Scientist: The target is serine O-acetyltransferase from Aquitalea: MGVRNGWIDHFFNDRWRYVRLLRQSEYNHNIGCFFLIRIFVEIRRRRLGRLLGYSIPLNAFGPGLALPHRGDIVVNSYARIGPNCRIHIGTNIGTQIGTLDEVPVMGRNCYIGPGAKLYGKIVIGDNVIIGANAVVNKSFPEGNCTIAGIPARVISEKSTVGLFSCGYEESGKE

The starting antibody Fv, numbered sequentially along each chain, is: VH: EVQLVESGGGLVQPGGSLRLSCAASGFTYGYYSSHWVRQAPGKGLEWVGLIDTLRGKTIYDPKFQDRATISADNSKNTAYLQMNSLRAEDTAVYYCAREYRYTIQYWGQGTLVTVSS VL: DIQMTQSPSSLSASVGDRVTITCRASRDIKDNLNWYQQKPGKAPKVLIYYAKARQEGVPSRFSGSGSGTDYTLTISSLQPEDFATYYCLQDLRKQQTFGQGTKVEIK

Predicted complex (target, then binder):
Amino acid sequence: MGVRNGWIDHFFNDRWRYVRLLRQSEYNHNIGCFFLIRIFVEIRRRRLGRLLGYSIPLNAFGPGLALPHRGDIVVNSYARIGPNCRIHIGTNIGTQIGTLDEVPVMGRNCYIGPGAKLYGKIVIGDNVIIGANAVVNKSFPEGNCTIAGIPARVISEKSTVGLFSCGYEESGKE
Amino acid sequence: EVQLVESGGGLVQPGGSLRLSCAASGFTYGYYSSHWVRQAPGKGLEWVGLIDTLRGKTIYDPKFQDRATISADNSKNTAYLQMNSLRAEDTAVYYCAREYRYTIQYWGQGTLVTVSS
Amino acid sequence: DIQMTQSPSSLSASVGDRVTITCRASRDIKDNLNWYQQKPGKAPKVLIYYAKARQEGVPSRFSGSGSGTDYTLTISSLQPEDFATYYCLQDLRKQQTFGQGTKVEIK
């Protein structure tokens, strides 16, 4: 049975457990669940986040978030990132200096390479590969490309299409 | 699929109030701002305001600031527009809309409000 | 408060014509401009966002250009289904402003 292939790994995978706590805490918060339940789950999420290096706010990422490695990830609470994205360590998604709510938004099925820094009111489209250590401070709204460099620019039309295994589909497609 | 359905339109007397609802479905995660846009018969689109449903912050076009209130109930995935002191020029189709990645992208079909005696 | 001036207010064109519609903002809006199409009795539909990015499913005959305060929507070869009213919308900050609209009619 396909469900059983990964269930042992799930029980011992701290990063998988973090995503589960993240989704539960989001649900509890968004529905307005009983206060004590909300606090217990959120405390556990934050404690595990400190161990793994993750500062990921509620409601920033869509379904299917992949966290391949432990290490520092810092994401501003205004950030909105679509489903099926993968984010590596050493990354920061933040505001433009002097603002609180000018933060990146990003589409679905994106790869955020290790060390990438994204900031300001910018739009990243779907299916984008962000190269290691890229500094992304302008928009790439059309997507379907690879961006890299300091500052980032399009370096190829290679995209994430076909790179990830089965992920979440908002319409229910696989 | 993403759907937005407005309700609460109809005939209103001058000086009265409207309260419109916008029920959303097909959104799974991410709280995007809800917008209200209206269009008087034969006229152009007019932005009324928004609510950031995650933070509860509202922004209005100054024309409506004193008499419009936008709110949301996240447990029902529903946004609301209350407008008071209605006049004939408030007769319009009222659209709710939801933004995606800073862009107003999803629209309801609209609900007509007619202000006349 | 940012004012948007859209021109022309209407135009007549034939199938196959190249059509241009312009919007001018009262200040630099840094490509924070969207274009919408609205057919009678229907809600608007986004065509172009962030000045130049075409929405998924929008035909390639629609393109956006411009920068700063001056922006243009171009329909390279008008089709029968393109007869509609077109609006620009600035979204530089949270408050947003539509242009007055451009009705594109069959000649």

Colleague: Every structure and outcome here is computed rather than measured.

Scientist: What happens with Y to M at heavy position 102 and L to Q at light position 92?

Colleague: The candidate ranks lower than its parent, the starting design. Heavy Y102 hydrogen-bonds to the target's V103 backbone and lies against V105 and K121; methionine, with no ring or hydroxyl, keeps only V105. Light 92 still bonds to target K121 through its own backbone, so the heavy edit seems the likelier cause.

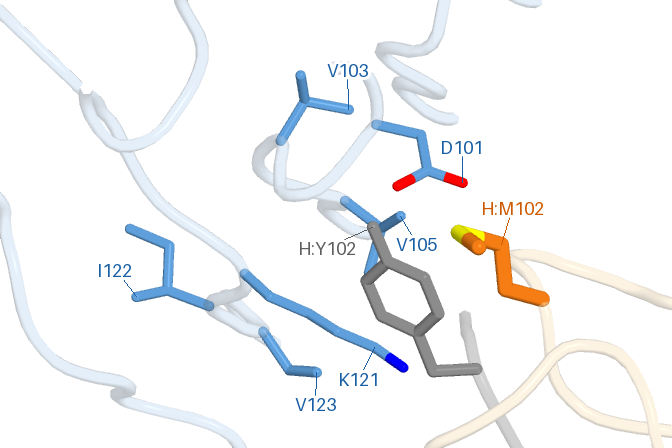
Y to M at heavy position 102 near target V103, V105 and K121, with the old side chain gray, the new orange and target residues blue. Throughout, dashed lines are the polar contacts of just the one model drawn; only those that persist from model to model count as bonds in the text.

Scientist: What about L to I at heavy position 54 and R to Y at heavy 101?

Colleague: It is predicted to bind much more weakly. In the parent, heavy L54 touches target N59, while heavy R101 lies along target V105, M106 and G107 and forms a salt bridge with D126. Tyrosine cannot supply that charge, but the candidate has no reliable placement to show what goes missing.

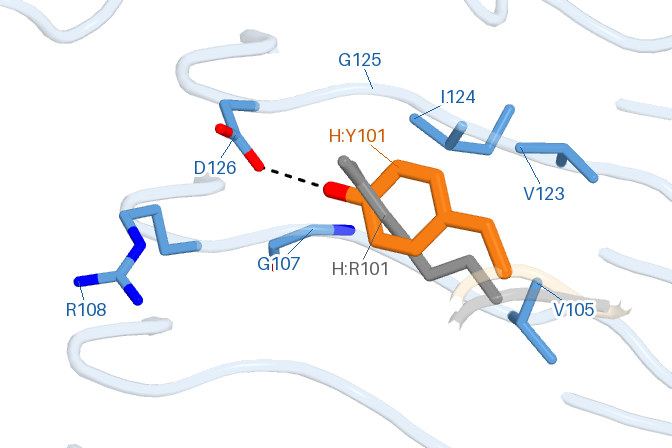
R to Y at heavy position 101, near target V105, G107 and D126.

Scientist: And T to S at heavy position 28, with Y to K at light 50?

Colleague: That ranks far lower, with no dependable model of the complex. Heavy T28 only grazes target P63, whereas light Y50 hydrogen-bonds to target S139 and rests on P141. A flexible, charged lysine may cover that proline poorly.

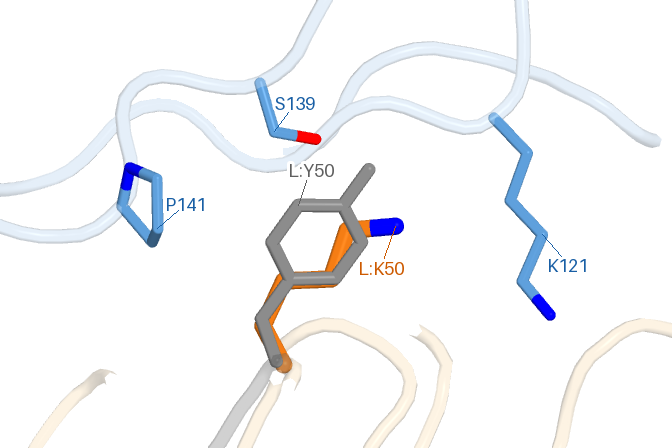
Y to K at light position 50, beside target S139 and P141.

Scientist: Suppose we combine Y to V at heavy position 29, R to L at heavy 55 and L to Y at light 92.

Colleague: The combination is predicted to be very damaging, and its docking is uncertain. Leucine cannot make heavy R55's side-chain hydrogen bond to target S77, which may matter. In the parent, heavy Y29 merely brushes the target and light L92 bonds through its backbone, but neither edit can be cleared of blame here.

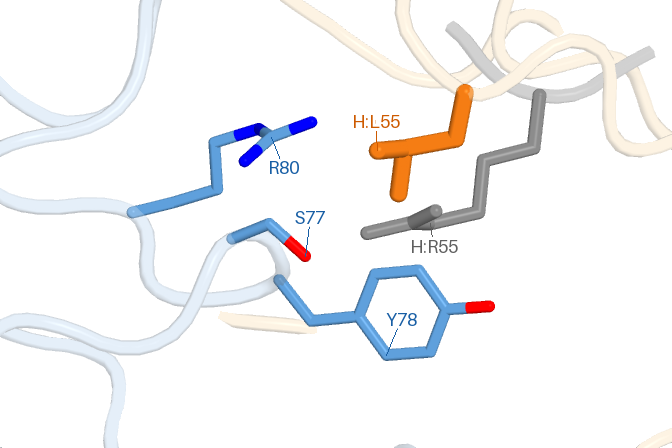
R to L at heavy position 55, near target S77, Y78 and R80.

Scientist: How about Y to G at position 31, Y to R at 32 and Y to D at 102, all heavy?

Colleague: Predicted binding is much weaker, and no clear arrangement emerges. Heavy Y31 and Y32 both meet target R80 in the parent, so a new arginine there could be repelled. Aspartate at heavy 102 would swap a ring for a charge beside the target's nonpolar V105.

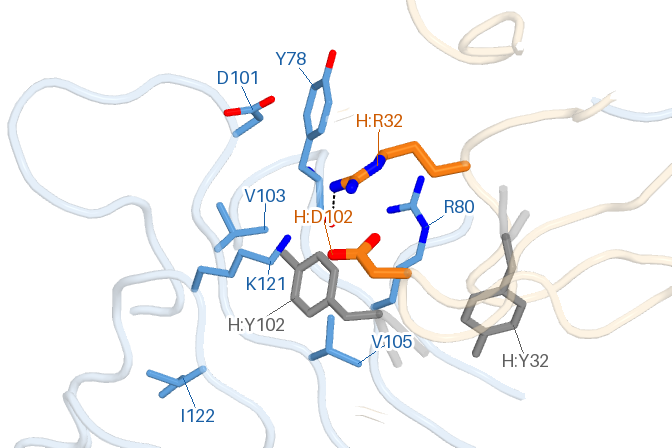
Y to D at heavy position 102 and Y to R at heavy 32, with target R80, V103 and V105.

Scientist: What do L to M at heavy position 54 and D to L at light 91 do?

Colleague: This candidate ranks higher and becomes the parent. Heavy M54 still touches target N59, and light L91 keeps the backbone bond to target K121. Elsewhere, heavy K57 gains a salt bridge to target D101. That may help, but the unchanged contacts at the edited sites don't explain the gain.

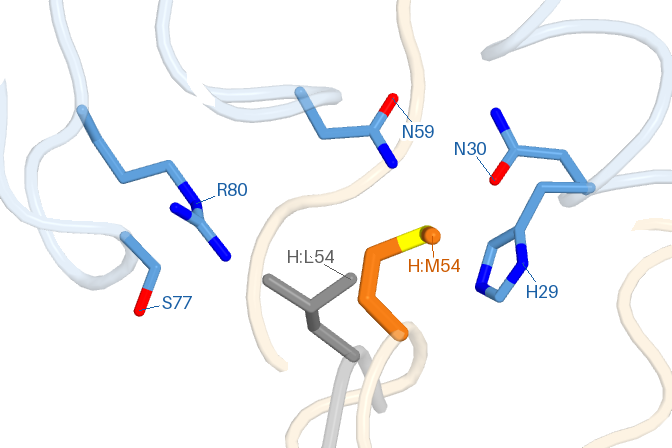
L to M at heavy position 54, near target H29, N30 and N59.

Scientist: Then R to S at heavy position 101, with L back to D at light 91?

Colleague: It ranks far below the new parent and cannot be placed with confidence. Serine is probably too short to replace heavy R101 against target V105 and M106, and it cannot form the salt bridge to D126. The reversal may contribute too.

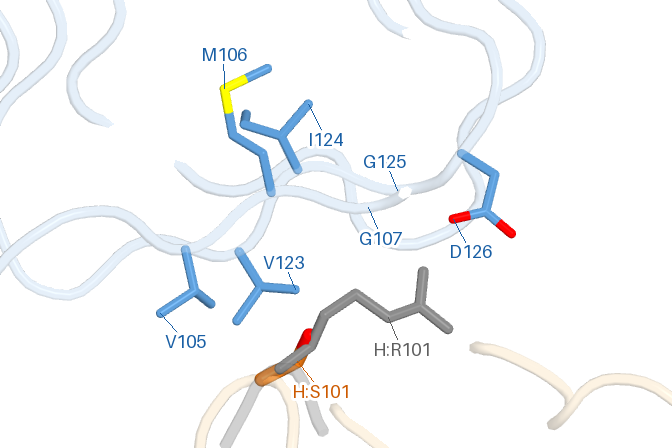
R to S at heavy position 101, beside target V105, M106 and D126.

Scientist: What of R to Y at heavy position 55 and Y to E at heavy 102?

Colleague: Together they are predicted to be severely damaging, leaving the binding geometry unresolved. The parent's heavy R55 bonds to the target's S77 backbone and leans on Y78, while heavy Y102 covers target V105. Both sites may be disturbed, and glutamate seems a poor substitute for a ring, even with target K121 nearby.

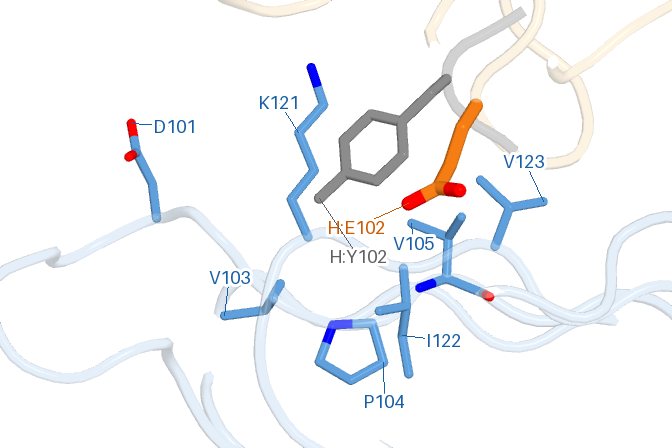
Y to E at heavy position 102, laid onto the parent's pose, near target V103, V105 and K121.

Scientist: Take Y to V at position 29, D to E at 52 and R to Q at 101, all heavy.

Colleague: That is predicted to bind more weakly. Heavy 29 loses its contacts with target G62, P63 and P83, while heavy 52 remains marginal. Heavy Q101 keeps target V105 and M106 and bonds to the M106 backbone, but gives up the D126 salt bridge. Either loss could account for the drop.

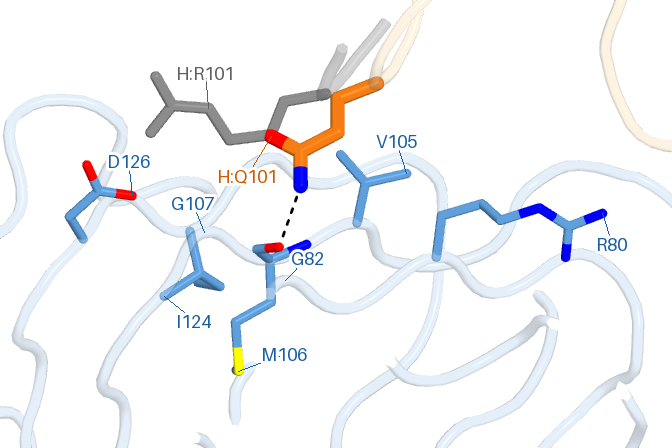
R to Q at heavy position 101, with target V105, M106 and D126.

Scientist: And Y to F at heavy position 102, Y to I at heavy 106 and L to Y at light 92?

Colleague: The candidate ranks much lower, without a trustworthy pose. Phenylalanine lacks the hydroxyl that presumably bonds to the target's V103 backbone. Heavy Y106 has no stable target contact but might support its loop, so the hydroxyl cannot be singled out.

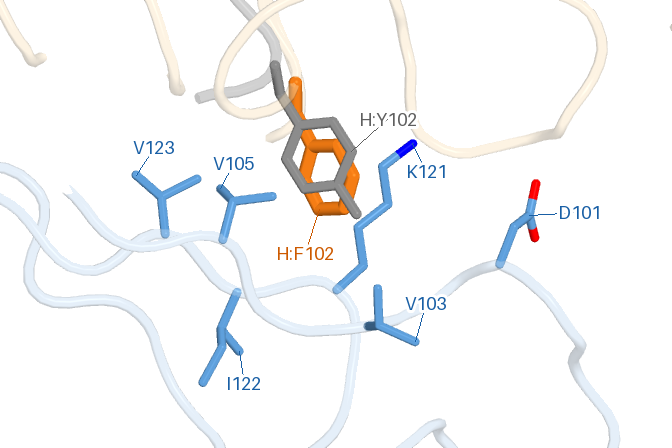
Y to F at heavy position 102, near target V103, V105 and K121.

Scientist: What about R to L at heavy position 101, K to Y at light 52 and L to Y at light 92?

Colleague: It is predicted to bind more tightly, and all three carry forward. Heavy L101 gives up the salt bridge but covers target G107 and V123 as well as V105 and M106, a largely nonpolar patch that plausibly suits leucine. Light 52 goes from skimming target E142 to resting on P141, and light Y92 keeps the backbone bond. Elsewhere, heavy Y100 hydrogen-bonds to target D126, heavy D52 pairs with target R80, and heavy Y102 reaches target V123.

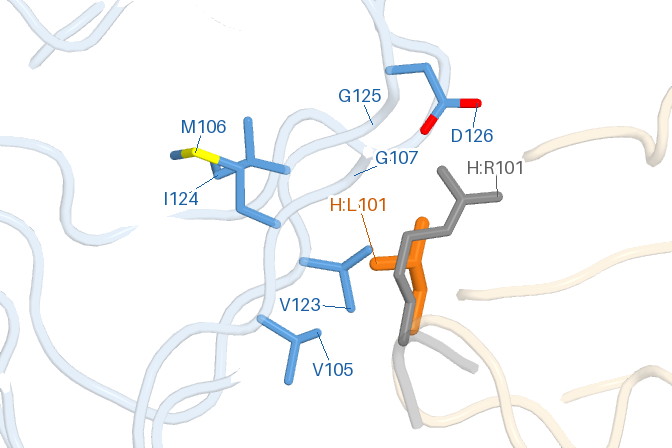
R to L at heavy position 101, beside target V105, M106, G107 and V123.

Scientist: How do Y to F at heavy position 32 and L to T at heavy 101 fare?

Colleague: The pair ranks lower. Heavy F32 gains contact with target R80, but the smaller, more polar heavy T101 retains only target V105, and heavy Y31 loses a hydrogen bond to target R23. Thinner coverage of the nonpolar patch is a likely cost.

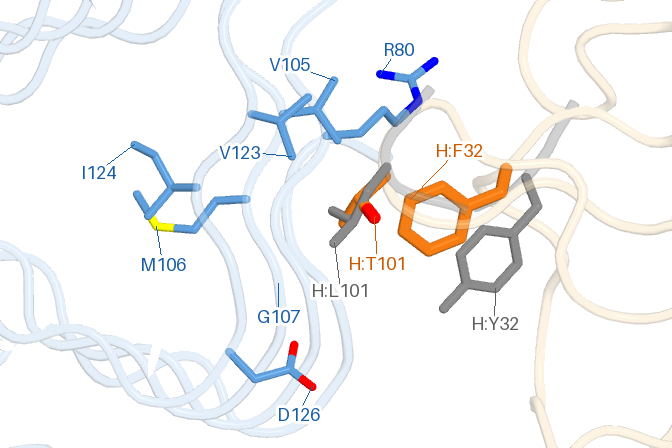
L to T at heavy position 101 and Y to F at heavy 32, with target R80, V105 and V123.

Scientist: Consider Y to Q at heavy position 100, Y to H at heavy 102 and Y to L at light 50.

Colleague: Much weaker binding is predicted. Heavy H102 preserves the tyrosine's contacts, but heavy Q100 loses the bond to target D126, and light L50 trades target S139 for V123 while keeping P141. Heavy Y31 and D52 also lose their bonds to target R23 and R80, respectively. These polar losses may add up.

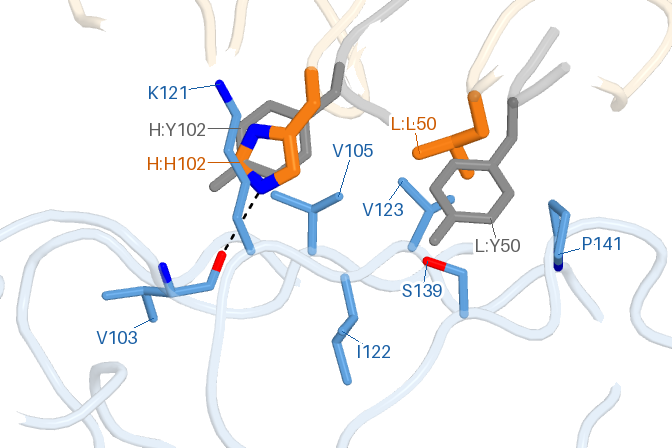
Y to H at heavy position 102 and Y to L at light 50, near target V103, V123, S139 and P141.

Scientist: And Y to T at position 31, R to P at 55 and Y to T at 100, all heavy?

Colleague: This ranks far lower, with no credible docking. The parent's residues hydrogen-bond to target R23, the S77 backbone and D126, respectively. Threonines probably lack the reach, and proline has no donor and may bend its loop.

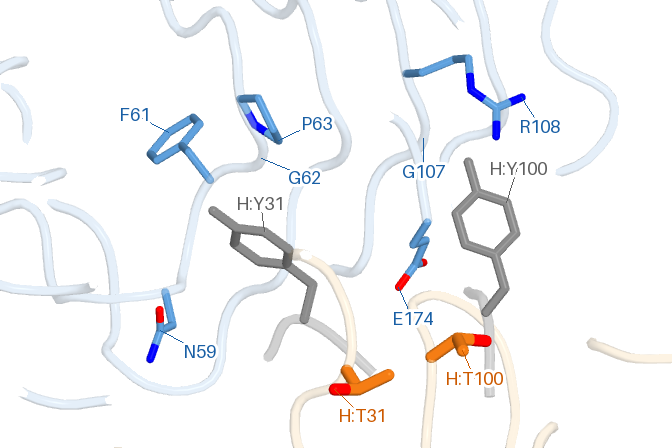
Y to T at heavy positions 31 and 100, with target N59, G62, G107 and R108.

Scientist: What comes of Q to R at heavy position 105 and Y to T at light 50?

Colleague: The pair is predicted to be advantageous and gives the new parent. Heavy 105 has no lasting target contact before or after. Light T50 drops target S139 but stays on P141, so that hydrogen bond appears dispensable. Light Y92 gains one to target E102, which may help, though neither edit can take sole credit.

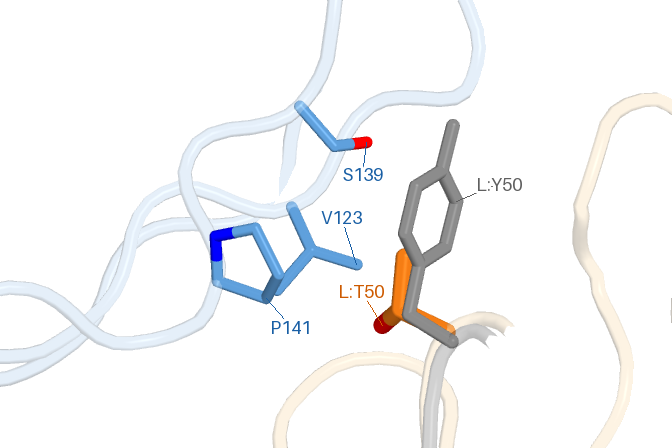
Y to T at light position 50, beside target V123, S139 and P141.

Scientist: How about Y to K at heavy position 100 and L to A at heavy 101?

Colleague: It is predicted to bind far more weakly, and the binder shifts. Heavy K100 leaves target D126 for a salt bridge with E174, while heavy A101 scarcely reaches target V105 and V123. Light Y92 loses its bond to target E102. New contacts from heavy Y29 to target P83 and E170 apparently don't compensate.

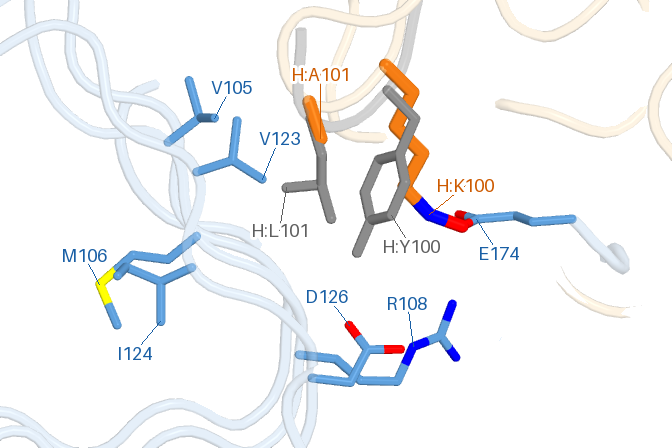
L to A at heavy position 101 and Y to K at heavy 100, with target V105, V123, D126 and E174.

Scientist: Which design ranks highest overall?

Colleague: The one carrying heavy M54, L101 and R105 with light T50, Y52, L91 and Y92. It ranks far above the start, with a confidently predicted interface: VH: EVQLVESGGGLVQPGGSLRLSCAASGFTYGYYSSHWVRQAPGKGLEWVGLIDTMRGKTIYDPKFQDRATISADNSKNTAYLQMNSLRAEDTAVYYCAREYLYTIRYWGQGTLVTVSS VL: DIQMTQSPSSLSASVGDRVTITCRASRDIKDNLNWYQQKPGKAPKVLIYTAYARQEGVPSRFSGSGSGTDYTLTISSLQPEDFATYYCLQLYRKQQTFGQGTKVEIK

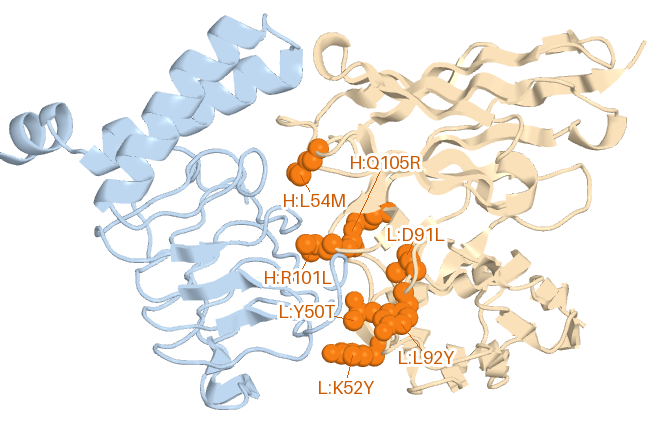
The whole final complex, target pale blue and binder pale orange, with side chains that differ from the start as orange spheres.

Scientist: So what does this target want from a binder?

Colleague: Because the edits come in groups, single-position lessons are inferences. The predictions favor leucine at heavy 101, spanning target V105 to G107 and V123. Beside it, they favor a hydrogen-bonding ring at heavy 102 for the target's V103 backbone, and tyrosine at heavy 100 for target D126. Heavy D52 supplies an acid for target R80, with heavy M54 and R55 laying long side chains against target N59 and Y78.

Light Y49, T50, Y52 and A53 gather uncharged side chains around target P141. Light 91 and 92 hold target K121 through their backbones, leaving room for side-chain variety, while light Y92 and R93 offer a hydrogen bond and a positive charge to target E102. The predictions argue against small residues at heavy 101, acids at heavy 102, lysine at light 50, and giving up heavy R55 or Y100.